The target was a SnoaL-like domain-containing protein from bacteria, and the sequence used here may be a single domain of it. SnoaL-like domains are generally small folds in which helices pack against a curved sheet, often around a pocket. No binding was measured at any point: every structure and every outcome below was computed.

Target sequence: MILFKNTFMKNQEVIDKFFDFYKRRDFEGMKQVVSENIVWYFLGDNKVAGIKKGLLEVIQFFDGMGAIMSQSKPTVEKLIVAEKDNYLIECQHIKTNRPDGINVDHHVAVLWTIEGGKIVSGRHFFADPVAVSRYFNAVGG

The site joined greasy and charged ground. Its helices offered F19, Y22, F62, M65, G66, A67, M69 and S70, and its strands offered W40, V76, I94, V108, V110, W112, H124 and F126. Around these lay polar and charged residues, among them Q12, D16, K23, R24, R25, K78, E90 and Q92. P74 sat in a loop.

The binder was a 63-residue three-helix miniprotein. Its N-terminal loop and helix 1 supplied nearly all the contacts, and E47 on helix 3 added a salt bridge to the target's K23 and R24.

Starting design: ESKSFFEFIIDSYFYQKAKLALEAAKQGDDDEVEEFVEFLEDYDDEEVKEVLEEAEEIVEERQ

This is the structural model for those sequences.
């Protein structure tokens, strides 16, 4: 019966719904697709790095990253997305184009973990973690 | 078509700034609207453009 399929979301659909809610500041919507125990891993030796716990810390981290990255004339190319079970991994080529030369140009993978239709964690893997740290330490003020 | 993590973050930043311009227009802060529009006008996203157009219309009707 078609109605039972409407209660089961694919991993990508959960992620897409989260970003639509995040973009619109719909906090009640975000709670429907994000675990209250969400953990986000953005590791490295830089000002924005750390383990973010709970929806509010994750939102604040995303807000800060958006503010920093948006001033750097970034280009982002999604190269591949793969899913298996409760995991989704995406790989991207990210290049910043600041005239002051404080830039990063590398590949990043992001691992999403979804359980029960809710995002439970995200984890970044950097091809060049030293360059990432130099960038965020210099640009992040 | 799904966007990547960084595309979503960047798009969300610009959209949220466009919504601030609209709120400023509704509050009568036309100087603030002009600053946001100038910052955002080159961002090529239909939703951002629509929000900015709405903000500018509010300002124009006041003049």
């Amino acid at each position: 019966m078609i109605l039972f399929k409407n209660t089961f979301m694919k991993n990508q659909e959960v992620i897409d719904k989260f970003f639509d809610f995040y973009k619109r500041r719909d906090f009640e919507g975000m709670k429907q697709v994000v675990s209250e125990n969400i953990v986000w891993y953005f590791l490295g030796d830089n000002k924005v790095a750390g383990i973010k716990k709970g929806l509010l810390e994750v939102i604040q981290f995303f807000d800060g990253m958006g503010a920093i990255m948006s001033q750097s004339k970034p280009t982002v190319e999604k190269l591949i997305v793969a899913e298996k079970d409760n995991y989704l991994i995406e790989c991207q080529h990210i290049k910043t184009n600041r005239p002051d030369g404080i830039n990063v140009d590398h590949h990043v993978a992001v691992l999403w973990t979804i359980e029960g239709g809710k995002i439970v964690s995200g984890r970044h893997f950097f091809a060049d973690p030293v360059a990432v740290s130099r960038y965020f330490n210099a640009v992040g003020g | 078509e799904s966007k990547s993590f960084f595309e979503f973050i960047i798009d969300s930043y610009f959209y949220q700034k466009a919504k601030l311009a609209l709120e400023a227009a509704k509050q009568g802060d036309d100087d603030e609207v002009e600053e946001f529009v100038e910052f955002l006008e080159d961002y090529d996203d239909e939703e951002v453009k629509e929000v900015l157009e709405e903000a500018e219309e509010i300002v124009e009707e006041r003049q």

The first mutant was I10L/Y15F, both on helix 1. It came out ahead in the prediction and became the parent. I10 had touched only the target's P74, whereas L10 also reached M69 and S70. Y15 had lain against K23 and hydrogen-bonded to R24; F15 kept the K23 contact and gave up the bond. The leucine may simply have filled its greasy patch better, but the two mutations were not separated.

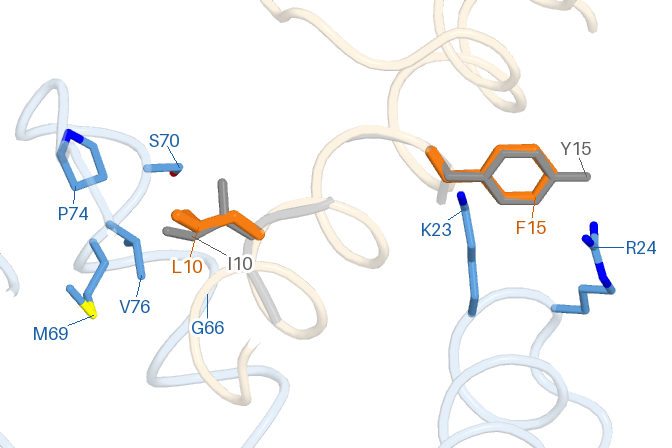
I10L/Y15F, with the old side chains in gray, the new ones in orange and the target's K23, R24, G66, M69, S70, P74 and V76 in blue. In every panel, a dashed line is a polar contact in that particular model; the text follows the consensus of the predictions, so the two can differ.

Next came F6Y/F8L, again on helix 1. The prediction put it level with the parent, which stayed. F6 had been buried among M65, M69, V76, Q92, I94, V108 and H124. Y6 held most of that ground, lost V76 and gained a hydrogen bond to H124. L8 still met F19, as F8 had. In the loop, S2 lost its hydrogen bond to D16 and S4 lost its bond to Q92, which may have offset the gain at H124.

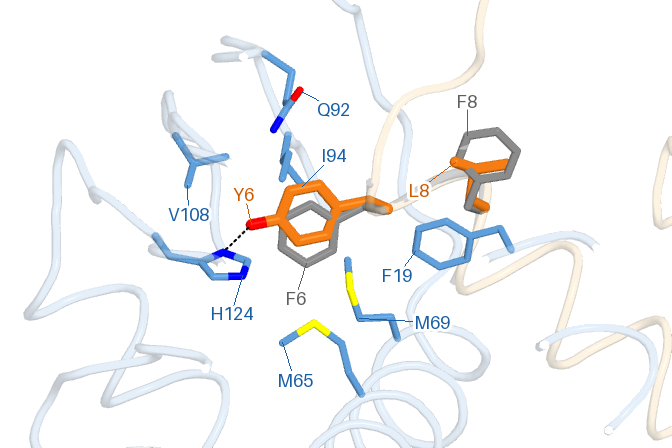
F6Y/F8L beside the target's F19, M65, M69, Q92, I94, V108 and H124.

The mutant E1N/F6Y/F8K changed the first loop residue and two helix 1 positions. It was a better predicted binder than the parent and replaced it. Y6 again hydrogen-bonded to H124, this time keeping V76 but not M65. K8 stayed against F19 and formed a salt bridge with D16, which the earlier phenylalanine could not do. N1 only grazed K78. Since F6Y had also been present in the level mutant before, the lysine's charge opposite D16 is a reasonable explanation, though E1N came along with it.

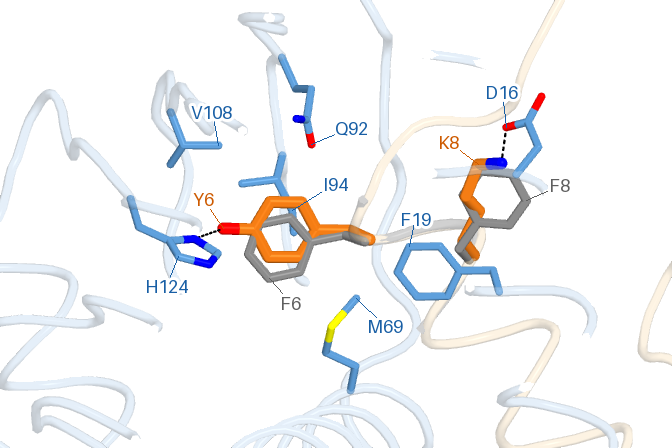
E1N/F6Y/F8K, showing positions 6 and 8 with the target's D16, F19, M69, Q92, I94, V108 and H124.

S4F/E7V/F15D followed, one mutation in the loop and two on helix 1. The modelled interface deteriorated badly, and the parent stayed. S4 had touched only Q92, while F4 spread over K78, I80, V81, E90, C91 and Q92. V7 kept E7's contact with V76, and D15 was left with a marginal contact to K23. Elsewhere, F5 lost F19 and V110, and E47 lost its salt bridge with K23. The bulky F4 may have disturbed its neighbours, but the contacts do not settle which mutation did the damage.

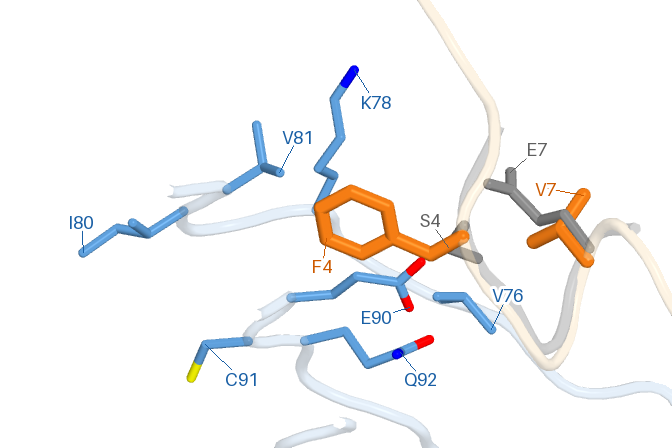
S4F/E7V, with the target's V76, K78, I80, V81, E90, C91 and Q92.

I9V/Q16I/E35A came next: two mutations on helix 1 and one on helix 2. The predicted binding was about the same, and nothing was carried forward. V9 touched the same F19, F62 and M65 as I9. Q16 had hydrogen-bonded to R25 and, through its side chain, to the backbone of Y22; I16 lost both bonds but still lay against K23 and R25. Position 35 had no steady contact with the target before or after. A valine is only slightly smaller than an isoleucine, which fits the small effect.

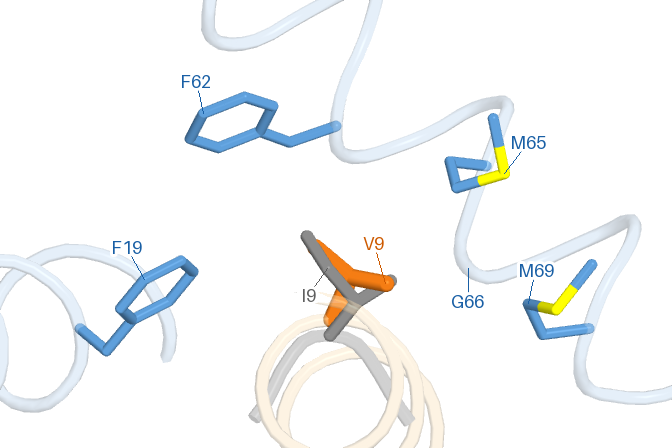
I9V at the target's F19, F62, M65, G66 and M69.

In S4Y/L10D, one mutation fell in the loop and the other on helix 1. This mutant came out far behind in the prediction, so the parent was kept. No trustworthy arrangement of the complex emerged, leaving no new contacts to read. In the parent, S4 had touched Q92, and L10 had lain against M69, S70 and P74. A charged aspartate suits that mostly greasy patch poorly, a likely contributor, but S4Y was not tested apart from it.

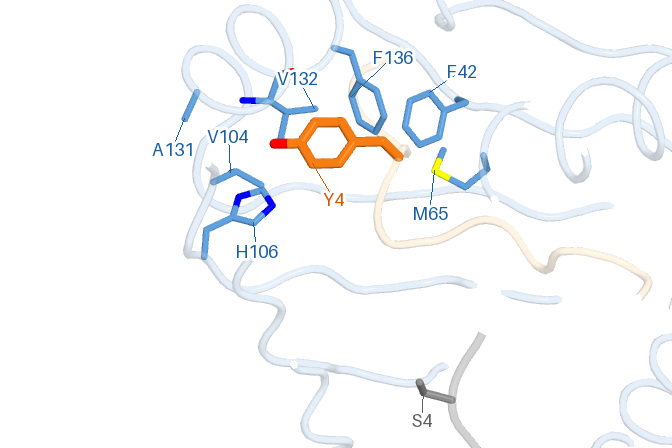
S4Y laid onto the earlier design's pose, with the target's F42, M65, V104, H106, A131, V132 and F136.

K8R/Y13K placed both its mutations on helix 1. It was a much poorer predicted binder, and the parent remained. Again the model gave no dependable pose. K8 had paired with D16 and rested on F19; Y13 had covered G66, A67 and S70. Arginine keeps lysine's positive charge, so suspicion falls more on Y13K, which swaps an aromatic ring for a charged chain over small residues. That remains an inference, as the pair was not split.

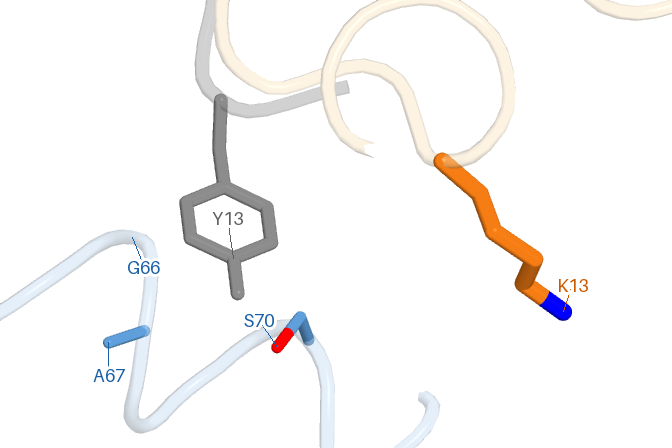
Y13K laid onto the earlier design's pose, over the target's G66, A67 and S70.

The next mutant was L10V/Q16I, also on helix 1. It scarcely moved from the parent in the prediction, and the parent held. V10 kept M69 but lost S70 and P74. I16 lost Q16's hydrogen bonds and its contact with R25, keeping only K23. S4 also lost Q92, and Y6 lost M69. On contacts alone a poorer result might have been expected, and nothing in them explains why none appeared.

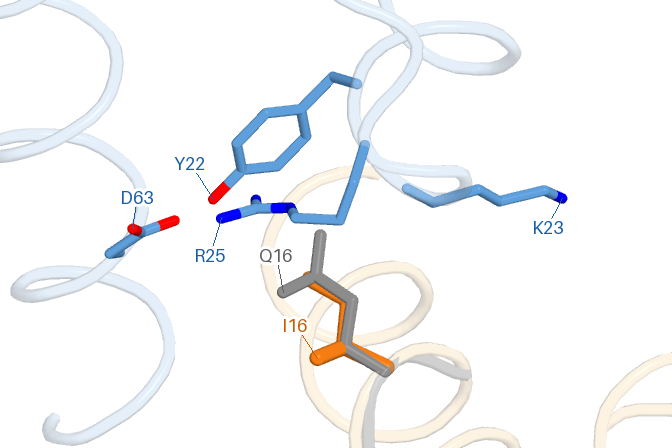
Q16I near the target's Y22, K23, R25 and D63.

I9V/Q16I was then modelled without any third mutation. It too was about level with the parent, which stayed in place. V9 met F19, F62 and M65 just as I9 had, and I16 kept K23 and R25 without the hydrogen bonds. F5 lost its contact with V110. Both new side chains are greasy and of modest size, so the contact surface probably changed little.

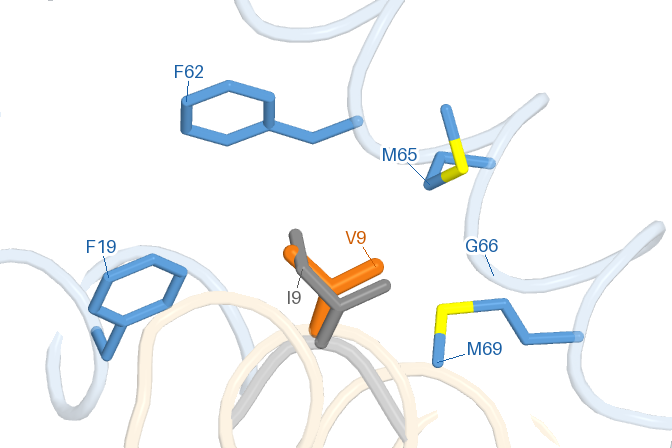
I9V with the target's F19, F62, M65, G66 and M69.

Q16I/V37I paired the helix 1 mutation with one on helix 2. No real change was predicted, and the parent stood. I16 again traded its hydrogen bonds to R25 and the backbone of Y22 for plain contact with K23 and R25. Position 37 touched nothing on the target with either residue. The polar bonds of Q16 seem to have been worth little more than the greasy contact that replaced them.

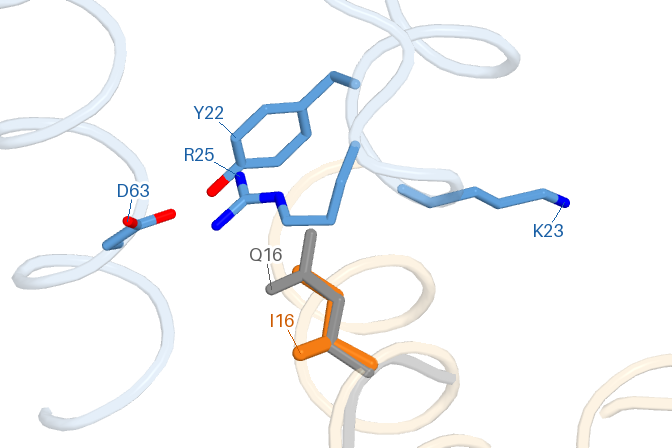
Q16I beside the target's Y22, K23, R25 and D63.

K19M/L40A changed one residue on helix 1 and one on helix 2. The prediction left it even with the parent, and neither mutation was kept. Neither position had a steady contact with the target before or after. With both side chains away from the interface, a small effect on predicted binding is unsurprising.

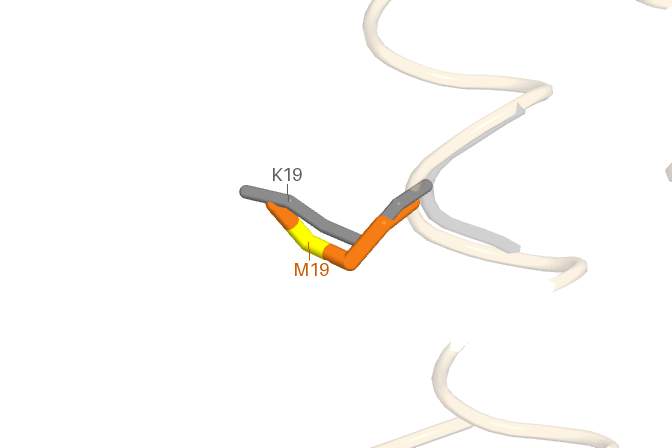
K19M, where no target residue is close enough to be drawn.

K3W/Q16R joined a loop mutation to one on helix 1. The mutant came out behind in the prediction, and the parent was retained. K3 had only brushed K78, while W3 settled against Q12, I15, L88, E90 and W112. R16 formed a salt bridge with D63 but sat close to R25, a like charge. S2 meanwhile lost Q12 and its hydrogen bond to D16. Crowding by the tryptophan or repulsion at R25 could each have contributed; the new contacts evidently did not pay for the losses.

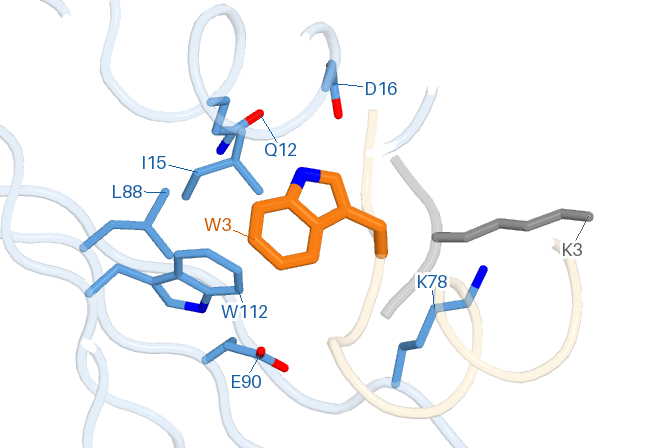
K3W among the target's Q12, I15, D16, K78, L88, E90 and W112.

I9V/Q16I/I58V added a helix 3 position to two on helix 1. Predicted binding stayed about where it was, as did the parent. V9 held F19, F62 and M65, and I16 held K23 and R25 without Q16's hydrogen bonds. Position 58 had no contact with the target in either form. As before, trimming I9 to valine cost nothing noticeable in this company.

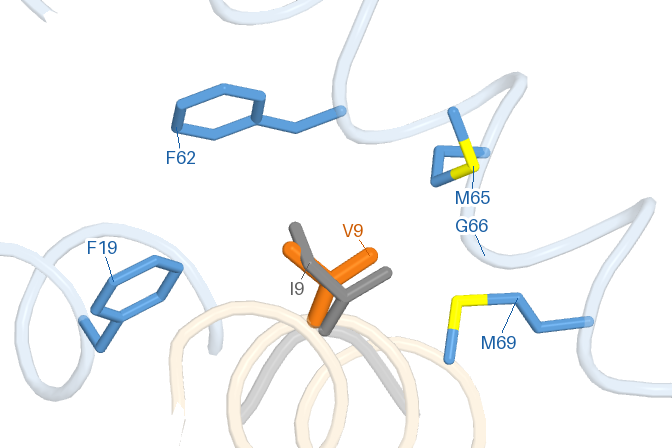
I9V next to the target's F19, F62, M65, G66 and M69.

I9H/Y13R altered two helix 1 residues. The modelled interface deteriorated severely, and the parent stayed. No reliable pose was obtained, so only the old contacts can be discussed: I9 against F19, F62 and M65, and Y13 over G66, A67 and S70. Histidine is more polar than isoleucine and arginine is charged, so both probably suited these surroundings less well. Their shares cannot be told apart.

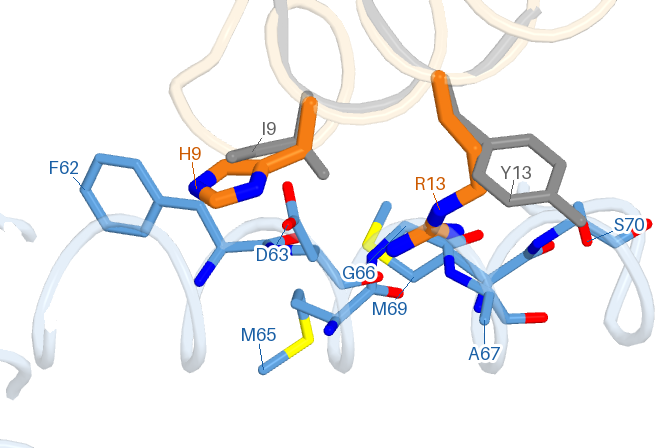
I9H/Y13R laid onto the earlier design's pose, with the target's F62, D63, M65, G66, A67, M69 and S70.

N1M/E7K/E47R spread its mutations over the loop, helix 1 and helix 3. It was a poorer predicted binder than the parent, which was kept. M1 gained a firmer contact with K78, but K7 lost E7's contact with V76. E47 had formed a salt bridge with K23; R47 put a like charge there instead. That reversal is the plainest reason on offer, although S4 also lost Q92, F5 lost V110, and the three mutations came together.

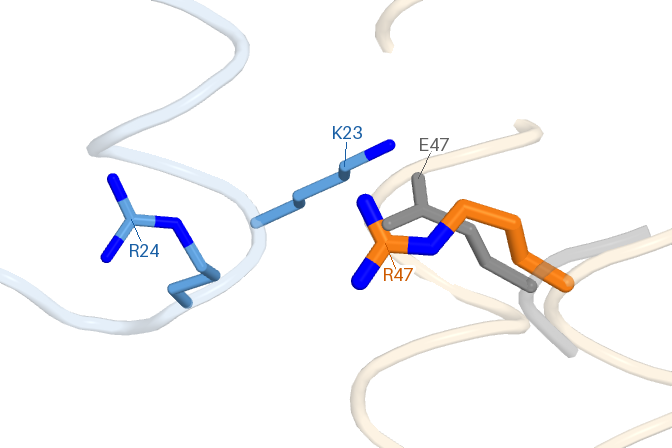
E47R facing the target's K23 and R24.

F5Y/Y6R/E47A combined two neighbouring helix 1 mutations with one on helix 3. The prediction placed it behind the parent, and none was carried forward. F5 had touched F19, W40, F62, V110, W112 and H124, with its backbone hydrogen-bonded to E90; Y5 lost W40, F62 and that bond. R6 gained a hydrogen bond to Q92 but lost V108 and H124. A47 could not keep the salt bridge with K23, though the binder's D45 formed one. A charged residue in Y6's largely greasy setting probably hurt, but its share is unknown.

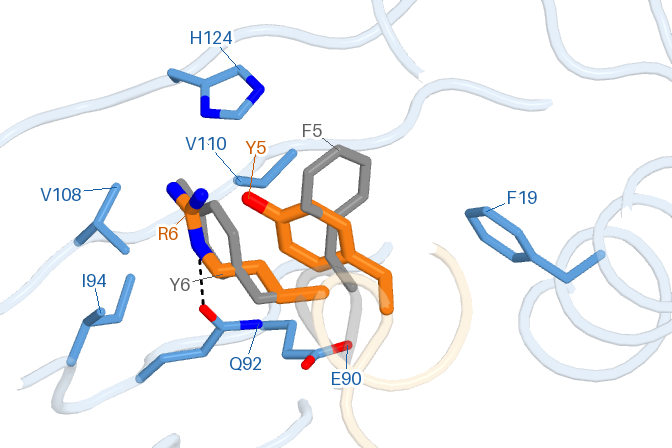
F5Y/Y6R with the target's F19, E90, Q92, I94, V108, V110 and H124.

S2D/F14I/F39H touched the loop, helix 1 and helix 2. This mutant was also a poorer predicted binder, and the parent remained. S2 had rested on Q12, hydrogen-bonded to D16 and made a backbone hydrogen bond to K78. D2 formed a salt bridge with K78 but lost Q12 and D16, perhaps because two acids repel. I14 had a weaker hold on S70 than F14, and H39 kept only a slight contact with Q71. The blame cannot be divided among the three.

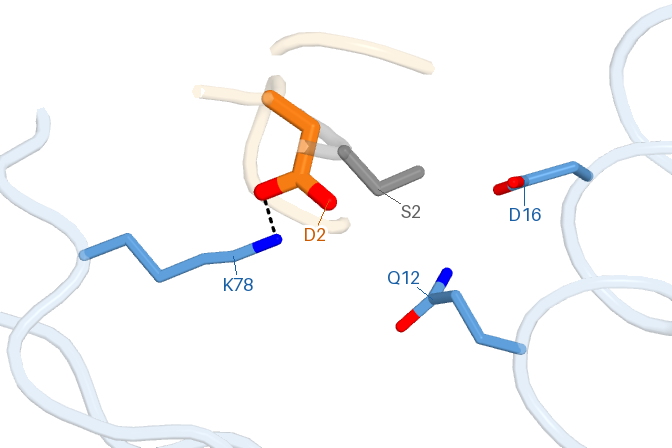
S2D with the target's Q12, D16 and K78.

The best design overall was therefore the E1N/F6Y/F8K mutant, which also carried I10L/Y15F from the first round. It was a better predicted binder than the starting design, with a confident modelled interface; whether it binds in reality is unknown.

Final design: NSKSFYEKILDSYFFQKAKLALEAAKQGDDDEVEEFVEFLEDYDDEEVKEVLEEAEEIVEERQ

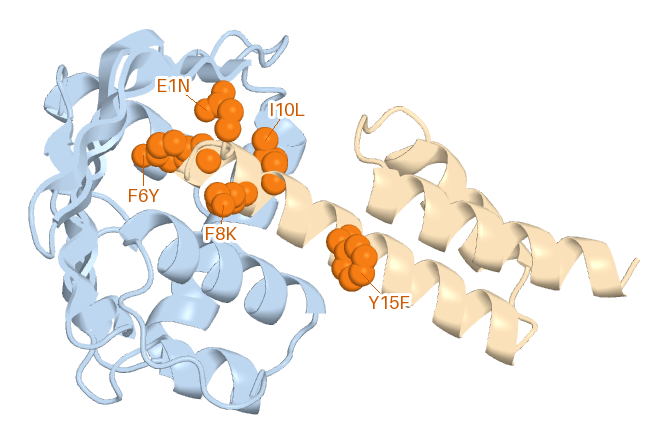
The whole final complex, with the target in pale blue, the binder in pale orange and the side chains that differ from the start as orange spheres.

Taken together, the predictions favor a binder that lays one face of helix 1 across this site. Position 5 carried phenylalanine in the best design, and position 6 accepted phenylalanine or tyrosine; arginine at 6 appeared only in a poorer mutant. Position 9 suited isoleucine or valine, and position 10 leucine, with valine tolerated. Position 13 favored tyrosine over G66, A67 and S70: lysine and arginine there each belonged to a mutant that fell far behind, though always with a partner.

Charge seemed to help where it met its opposite. Lysine at 8 faced D16, and glutamate at 47 faced K23; replacing that glutamate with arginine or alanine coincided with losses, never in isolation. Position 16 was forgiving, as isoleucine matched glutamine in every combination tried, while arginine near R25 came with a poorer result.

In the loop, the small serines at 2 and 4 are the safer choice. Aspartate at 2, and phenylalanine or tyrosine at 4, turned up only in mutants that lost ground. The things to avoid are charges in the greasy patches, like charges beside K23 or R25, and bulky loop residues taken on trust because they add contacts. Changes at positions without steady contact to the target, such as 19, 35, 37, 40 and 58, made little predicted difference.